# A nanobody against a DUF6527 family protein

A tryptophan sits on one strand of this site, among acidic side chains and aliphatic patches. The target was a DUF6527 family protein from Gammaproteobacteria, possibly a single domain of it, and the binder was a nanobody.

Target sequence: MIWLARIWAAIRKVVSRWFETELRTYRVEGDTLPKYIHSNHLIHLVDDGESWSAAFMCPCGCGDVLEVALIKNARQSWTLSVDAENRPTLHPSIWRTTGCRSHFWIRKGHIHWCGKTG

Starting nanobody: QVQLQESGGGLVQAGGSLTLSCAVSGLTYNINAMGWFRQAPGKEREFVAAINWLLDSTYYTDSVKGRFTISRDNAKNTVFLQMNSLKPEDTAVYYCAAGRSLKPSKYSLEEKYTYWGQGTQVTVSS

Predicted starting complex, target first:
Amino acid sequence: MIWLARIWAAIRKVVSRWFETELRTYRVEGDTLPKYIHSNHLIHLVDDGESWSAAFMCPCGCGDVLEVALIKNARQSWTLSVDAENRPTLHPSIWRTTGCRSHFWIRKGHIHWCGKTG
Amino acid sequence: QVQLQESGGGLVQAGGSLTLSCAVSGLTYNINAMGWFRQAPGKEREFVAAINWLLDSTYYTDSVKGRFTISRDNAKNTVFLQMNSLKPEDTAVYYCAAGRSLKPSKYSLEEKYTYWGQGTQVTVSS
Repeated sequence: MIWLARIWAAIRKVVSRWFETELRTYRVEGDTLPKYIHSNHLIHLVDDGESWSAAFMCPCGCGDVLEVALIKNARQSWTLSVDAENRPTLHPSIWRTTGCRSHFWIRKGHIHWCGKTG
Repeated sequence: QVQLQESGGGLVQAGGSLTLSCAVSGLTYNINAMGWFRQAPGKEREFVAAINWLLDSTYYTDSVKGRFTISRDNAKNTVFLQMNSLKPEDTAVYYCAAGRSLKPSKYSLEEKYTYWGQGTQVTVSS
């Protein structure tokens, strides 16, 4: 019985990782975001060769699309880095002051929640 | 379903003042700027002013600089256009519009704004 429980736990862990958000970066040229943003995409908006913003679905599942400034002269700006597999890292964390009020990091395409037990 | 509702229009004598308000409901992630446009009879709609709260900046067309001030009340999701020293040539229907944060040169471009109000008439008599 304990072996079946271990096997079942391993299966559940593998299946749950299939549903985890892993973001890939897609570069969009211009000043307009796509009408639809897939839940596994982070849109890197580049306007006239300048990194303008990053946009992505809120990972909490609320359905909101978030946009953070990459432009340096914004009131608050983020730094986007993209690895060889197109996985984004944003610095600093994203802390929503409205809506679902989610607080998380995006690192190598994965969501790292802040204080979700608190 | 962003909705914009202008108010504060009316009839005023030259040299007078008016404050236009634009109440915004249903704000979404991609709305970080609002603009005012105006259309006089027989003319194309023209840019007046914009406020960008992603970049914390304001922009004005030359003909209103020093007379008009755009501002925002975050608590009420309301944008204002204070119009002072009004002239008969300011007579127009004034529209508020909402859009995303853009470079300053693009705020005069109507097609960059996604949502529009119904307009409010401002008439300046001589």

All structures and binding effects were computed, and none was measured. Numbering is sequential along each chain rather than by an antibody scheme. Mutations are always in the binder, and each mutant was compared with its parent, the best design up to that point.

## The surface around target Glu67

L54A shortened a CDR2 leucine that rested on target Ala69. The predicted hold on the target loosened. No reliable pose emerged, perhaps because a methyl group could not supply the leucine's nonpolar contact.

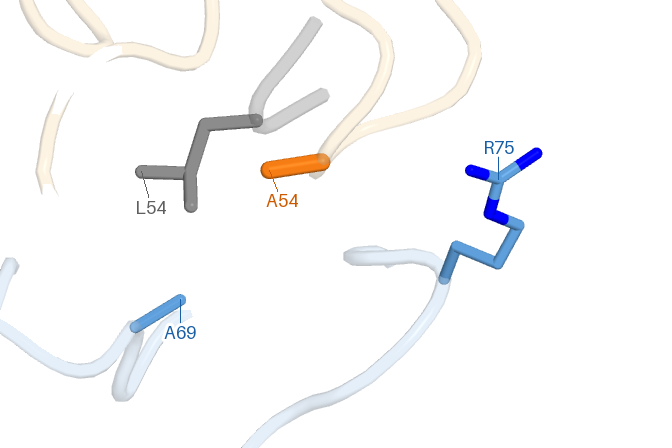
L54A near target Ala69 and Arg75, with the old side chain gray, the new one orange and target residues blue. Only one of the repeated predictions is pictured each time, with dashes for its possible hydrogen bonds; a bond that most other predictions lack is treated as absent in the text.

R100H replaced a CDR3 arginine that hydrogen-bonded to the target's Asp31 backbone, lay against Leu33 and formed a salt bridge with Glu67. It helped predicted binding and became the parent. His100 kept the Asp31 and Leu33 contacts and hydrogen-bonded to Glu67, so a full charge seemed dispensable in this background.

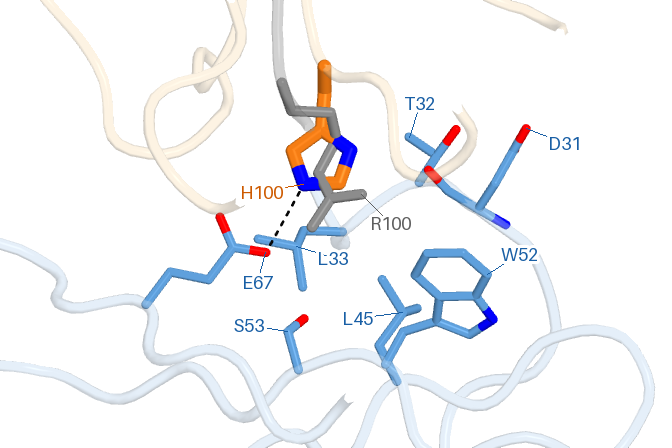
R100H among target Asp31, Leu33 and Glu67.

Y29G+N32S+L54N+H100K changed all three CDRs. Tyr29 had covered target Leu33, Ile37 and Val65 and bonded to the Pro34 and Lys35 backbone. Asn32 had grazed target Glu67, Leu54 had lain along Glu67 to Ala69, and His100 had bridged Asp31 and Glu67. The swaps left a far weaker predicted binder, with no dependable pose. Lost nonpolar surface was a plausible cause.

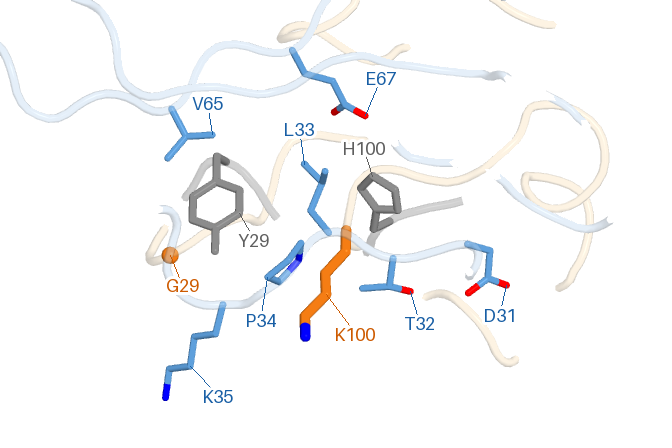
H100K and Y29G with target Asp31, Leu33, Val65 and Glu67.

N32D put a charge on the CDR1 residue that skimmed target Glu67. The complex was predicted to form more readily, and the mutation was kept. Asp32 hydrogen-bonded to target Trp52, while binder Leu55 gained a backbone bond to target Arg75 and binder Ser101 bonded to Asp47. These gains apparently outweighed the like charge near Glu67 and the loss of salt bridges from binder Lys103 to Asp48 and Lys112 to Asp31.

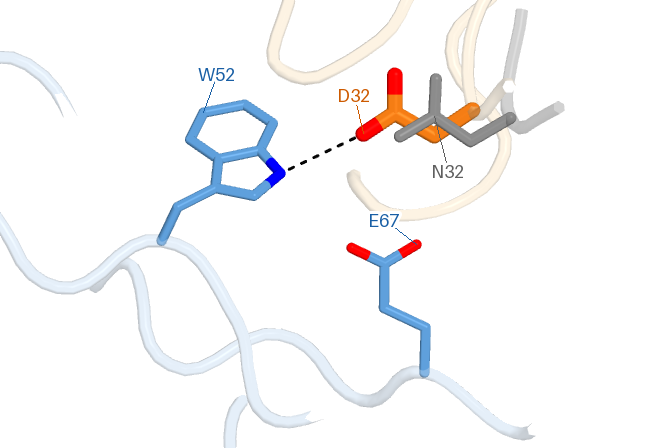
N32D beside target Trp52 and Glu67.

In N30S+A33V+L55F+H100R, Asn30 had brushed target Leu33 and Pro34, and Ala33 had no stable partner. Leu55 had touched target Trp52, Ala74 and Arg75, and His100 still linked Asp31 to Glu67. Predicted binding fell steeply. Without a credible pose, the mutations could not be told apart.

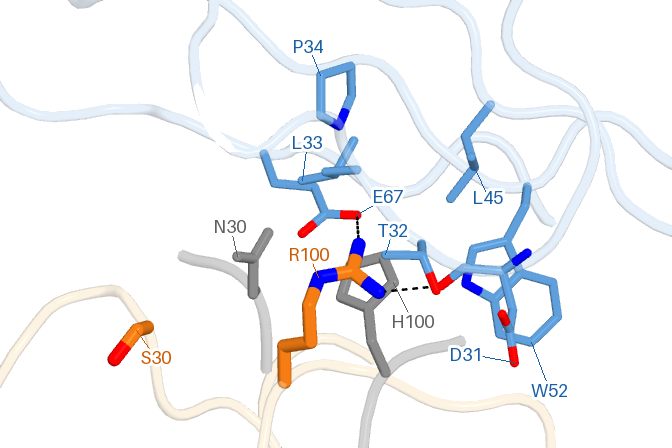
H100R and N30S near target Asp31, Leu33, Pro34 and Glu67.

H100R alone returned arginine to the site between target Asp31, Leu33 and Glu67. The modelled grip became much looser, and the pose was uncertain. Arginine had also trailed histidine earlier, and here the binder's own Asp32 may have competed with target Glu67 for its charge.

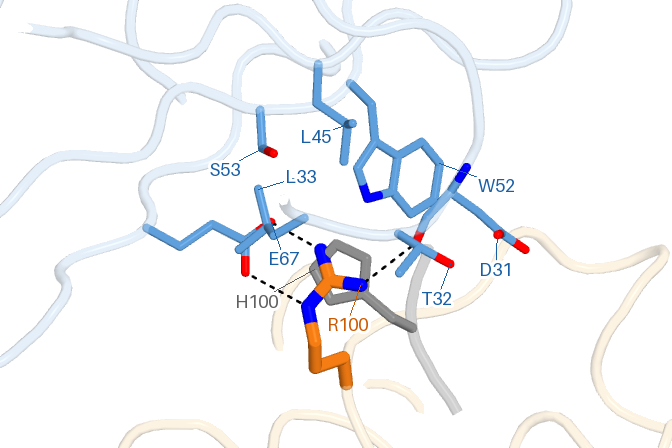
H100R with target Asp31, Leu33, Trp52 and Glu67.

## Target Trp52 and its acidic neighbours

D32N+A33I+H100R+K103R replaced Asp32, bonded to target Trp52; Ala33, without a partner; His100, bonded to Asp31 and Glu67; and Lys103, which lay on Trp52 and paired with Glu50. The combination helped predicted binding greatly and became the parent.

Arg100 regained its salt bridge to target Glu67. Arg103 stayed on Trp52, paired with both Asp47 and Glu50, and bonded to the Asp47 backbone. Binder Leu102 reached Trp52 and Lys112 recovered Asp31, while binder Ser101 lost its contacts and Leu54 left Trp52. Asn32 and Ile33 made no steady target contact. A guanidinium group can lie on an indole while engaging neighbouring carboxylates, which made Arg103 an attractive explanation, but no mutant isolated it.

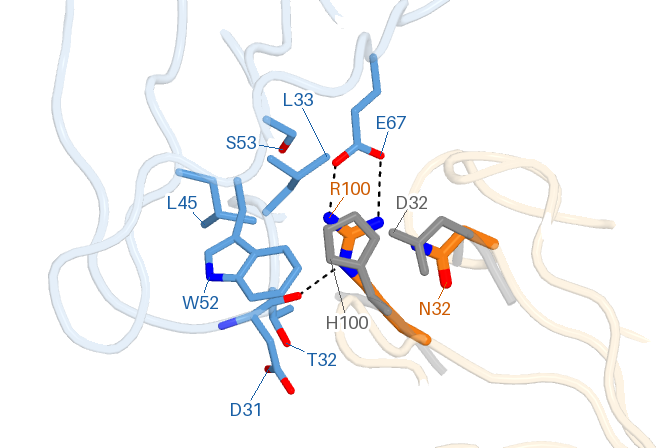
H100R and D32N near target Asp31, Trp52 and Glu67.

## The Leu33 patch and the Arg75 edge

Y29F+L54H+L55E+R100S altered Tyr29 on the target's Leu33 patch, Leu54 along Glu67 to Ala69, Leu55 at the Arg75 backbone and Arg100 at Glu67. The result was a much weaker predicted binder that could not be placed reliably. Losing the tyrosine hydroxyl and the arginine's charge could both have contributed.

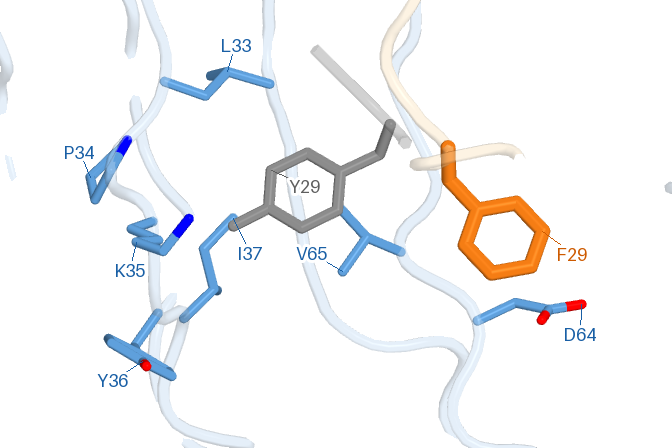
Y29F laid onto the parent's pose, with target Leu33, Pro34, Lys35, Ile37 and Val65.

Y29H+L54F+L102Y+K112M changed the same tyrosine and Leu54, along with Leu102, which touched target Asp31, Leu45 and Trp52, and Lys112, which paired with Asp31. In the model the complex formed far less readily. The pose shifted, and His29 no longer reached target Ile37 or the Lys35 backbone. Phe54 spread to target Ser53 and Ile71, Tyr102 kept the leucine's partners, Met112 found none, and binder Leu55 lost its bond to Arg75. The new aromatic contacts apparently did not repay the losses.

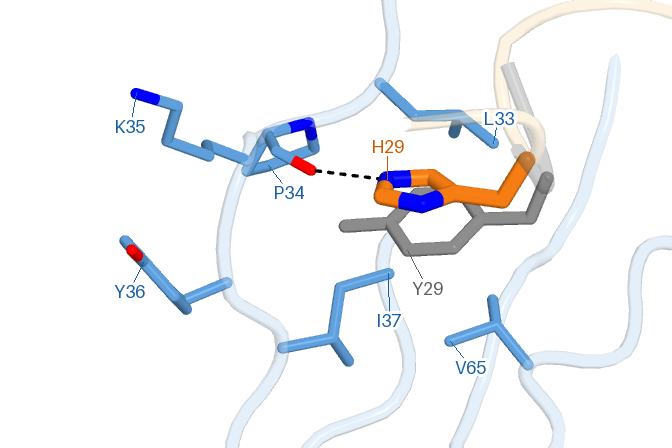
Y29H against target Leu33, Pro34, Lys35, Ile37 and Val65.

I31T changed a CDR1 residue with no steady target contact. Predicted binding stayed about the same, and the parent was retained. Thr31 made no lasting contact either, which probably explained the indifference.

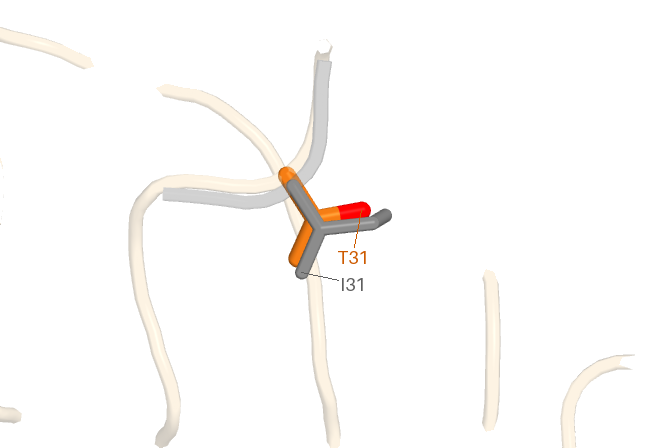
I31T, with no target residue close enough to be drawn.

In N30V+L54F+D56T+R103K, Asn30 had touched target Leu33 and bonded to its backbone, and Leu54 had lain along Glu67 to Ala69. Asp56 had paired with target Arg75, and Arg103 with Asp47 and Glu50. The computed hold was far looser, with no trustworthy pose. Valine cannot hydrogen-bond through its side chain and threonine cannot form a salt bridge, though neither loss was tested alone here.

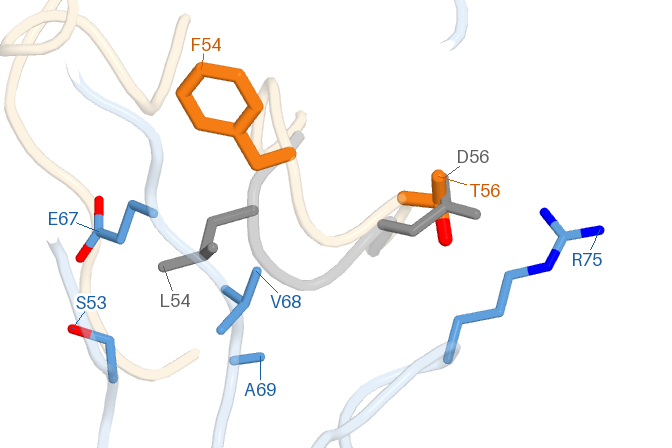
L54F and D56T laid onto the parent's pose, near target Glu67, Val68, Ala69 and Arg75.

R100Q neutralised the residue linking target Asp31, Leu33 and Glu67. It hurt predicted binding badly and left the pose unresolved. The lost salt bridge probably mattered, but since histidine had served in earlier parents, side-chain shape and surroundings likely counted too.

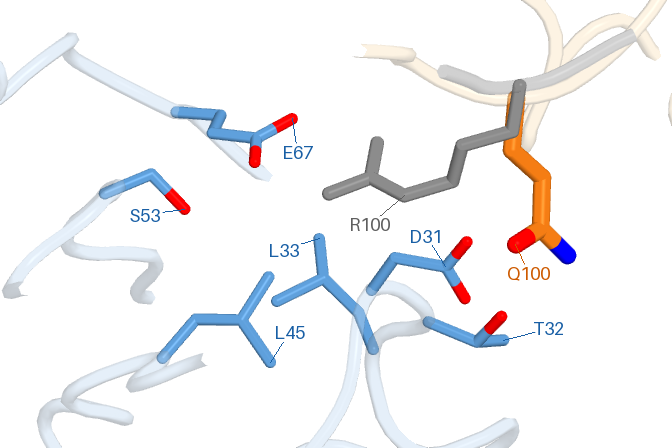
R100Q laid onto the parent's pose, with target Asp31, Leu33 and Glu67.

N30L replaced the amide bonded to the target's Leu33 backbone. The swap gave a weaker predicted binder. Leu30 only grazed target Leu33, Pro34 and Lys35. Binder Tyr29 settled against Lys35, losing Leu33 and its bond to Pro34, and binder Arg103 lost its bond to the Asp47 backbone. Asn30 thus seemed to help seat its neighbour.

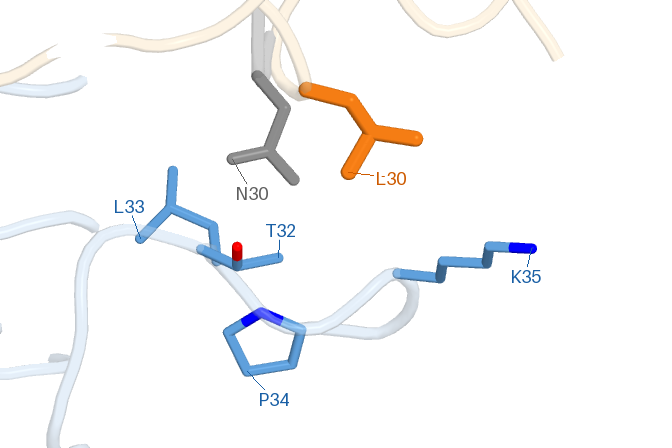
N30L beside target Leu33, Pro34 and Lys35.

Y29H+L54V+D56E+R103W changed Tyr29 on the target's Leu33 patch, Leu54 at Ala69, Asp56 at Arg75 and Arg103 at Trp52. The complex was predicted to form much less readily, and no convincing pose appeared. Among several possible causes, tryptophan offered no positive charge to target Asp47 and Glu50.

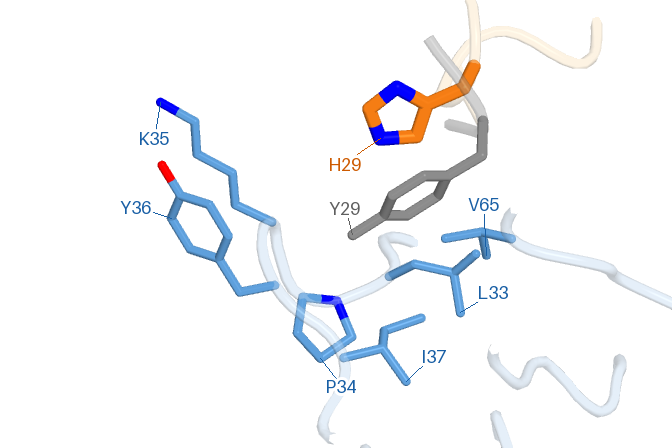
Y29H with target Leu33, Pro34, Ile37 and Val65.

Y29S removed the ring that covered target Leu33, Ile37 and Val65 and carried a hydroxyl to the Pro34 and Lys35 backbone. Computed binding dropped sharply. Ser29 managed only a hydrogen bond to the target's Val65 backbone, suggesting that a hydroxyl was of little use without the ring's reach and surface.

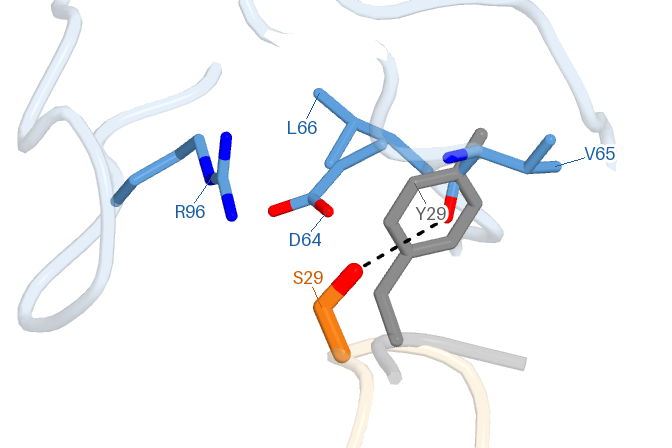
Y29S with the old binder laid onto the new pose, near target Asp64, Val65, Leu66 and Arg96.

## The loop at target Asp31

K112R exchanged the lysine paired with target Asp31 for another cation. The predicted hold loosened greatly. Arg112 kept the salt bridge, and binder Leu55 lost its backbone bond to target Arg75. These contacts did not explain so large a drop.

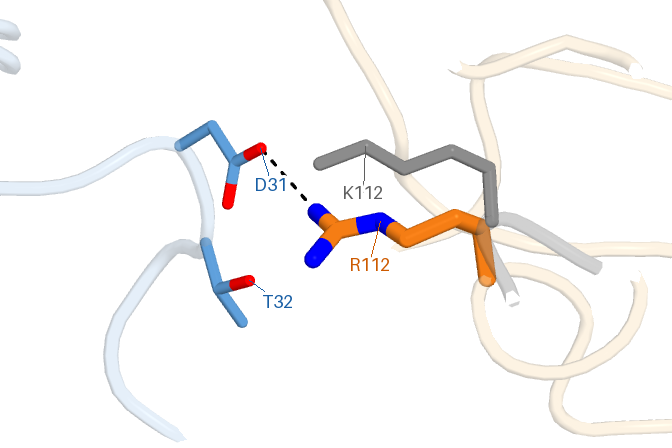
K112R beside target Asp31 and Thr32.

R100D reversed the charge of the residue bonded to the target's Asp31 backbone and Glu67. It severely hurt predicted binding, and no reliable pose was found. A short carboxylate would probably be repelled by both acidic residues.

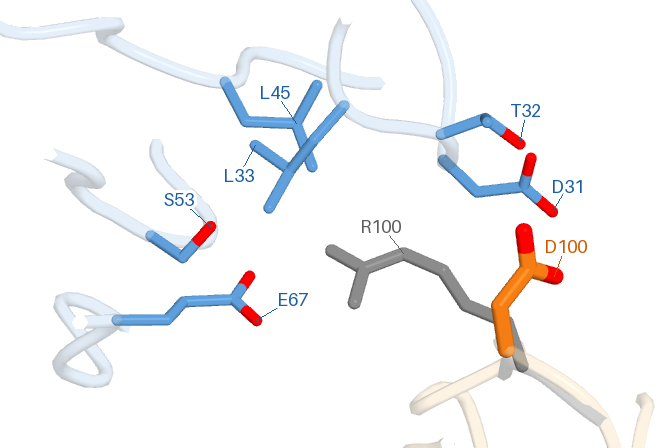
R100D laid onto the parent's pose, with target Asp31, Leu33 and Glu67.

## The whole interface

The best design overall came from D32N+A33I+H100R+K103R. Because positions 32 and 100 had reverted, it differed from the start only by A33I+K103R, yet it was predicted to bind far better, with a confidently modelled interface.

Its sequence: QVQLQESGGGLVQAGGSLTLSCAVSGLTYNINIMGWFRQAPGKEREFVAAINWLLDSTYYTDSVKGRFTISRDNAKNTVFLQMNSLKPEDTAVYYCAAGRSLRPSKYSLEEKYTYWGQGTQVTVSS

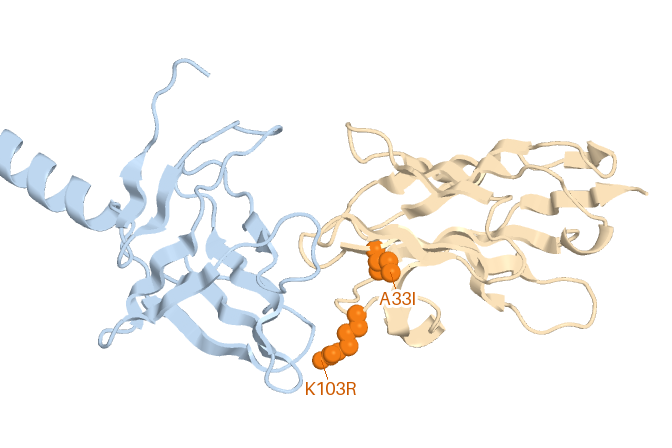
The final complex, with the target pale blue, the binder pale orange and side chains that differ from the start as orange spheres.

The predictions favored a tyrosine at binder position 29, covering target Leu33, Ile37 and Val65 and bonding to the nearby backbone, with Asn30 as a polar partner for the Leu33 backbone. In CDR2 they favored Leu54 along target Glu67 to Ala69. The best model also had binder Leu55 and Asp56 engaging target Arg75, and binder Leu102 against Leu45 and Trp52, though none of those was mutated alone.

The target's acidic residues were best met by cations: Arg103 across Trp52 to Asp47 and Glu50, in company with binder Ile33; Lys112 at Asp31; and Arg100 at Glu67, although histidine was preferred there in earlier backgrounds. Binder position 31 tolerated threonine. The predictions argued against small side chains at 29 or 54, leucine at 30, glutamine or aspartate at 100, and arginine at 112, even with its salt bridge intact.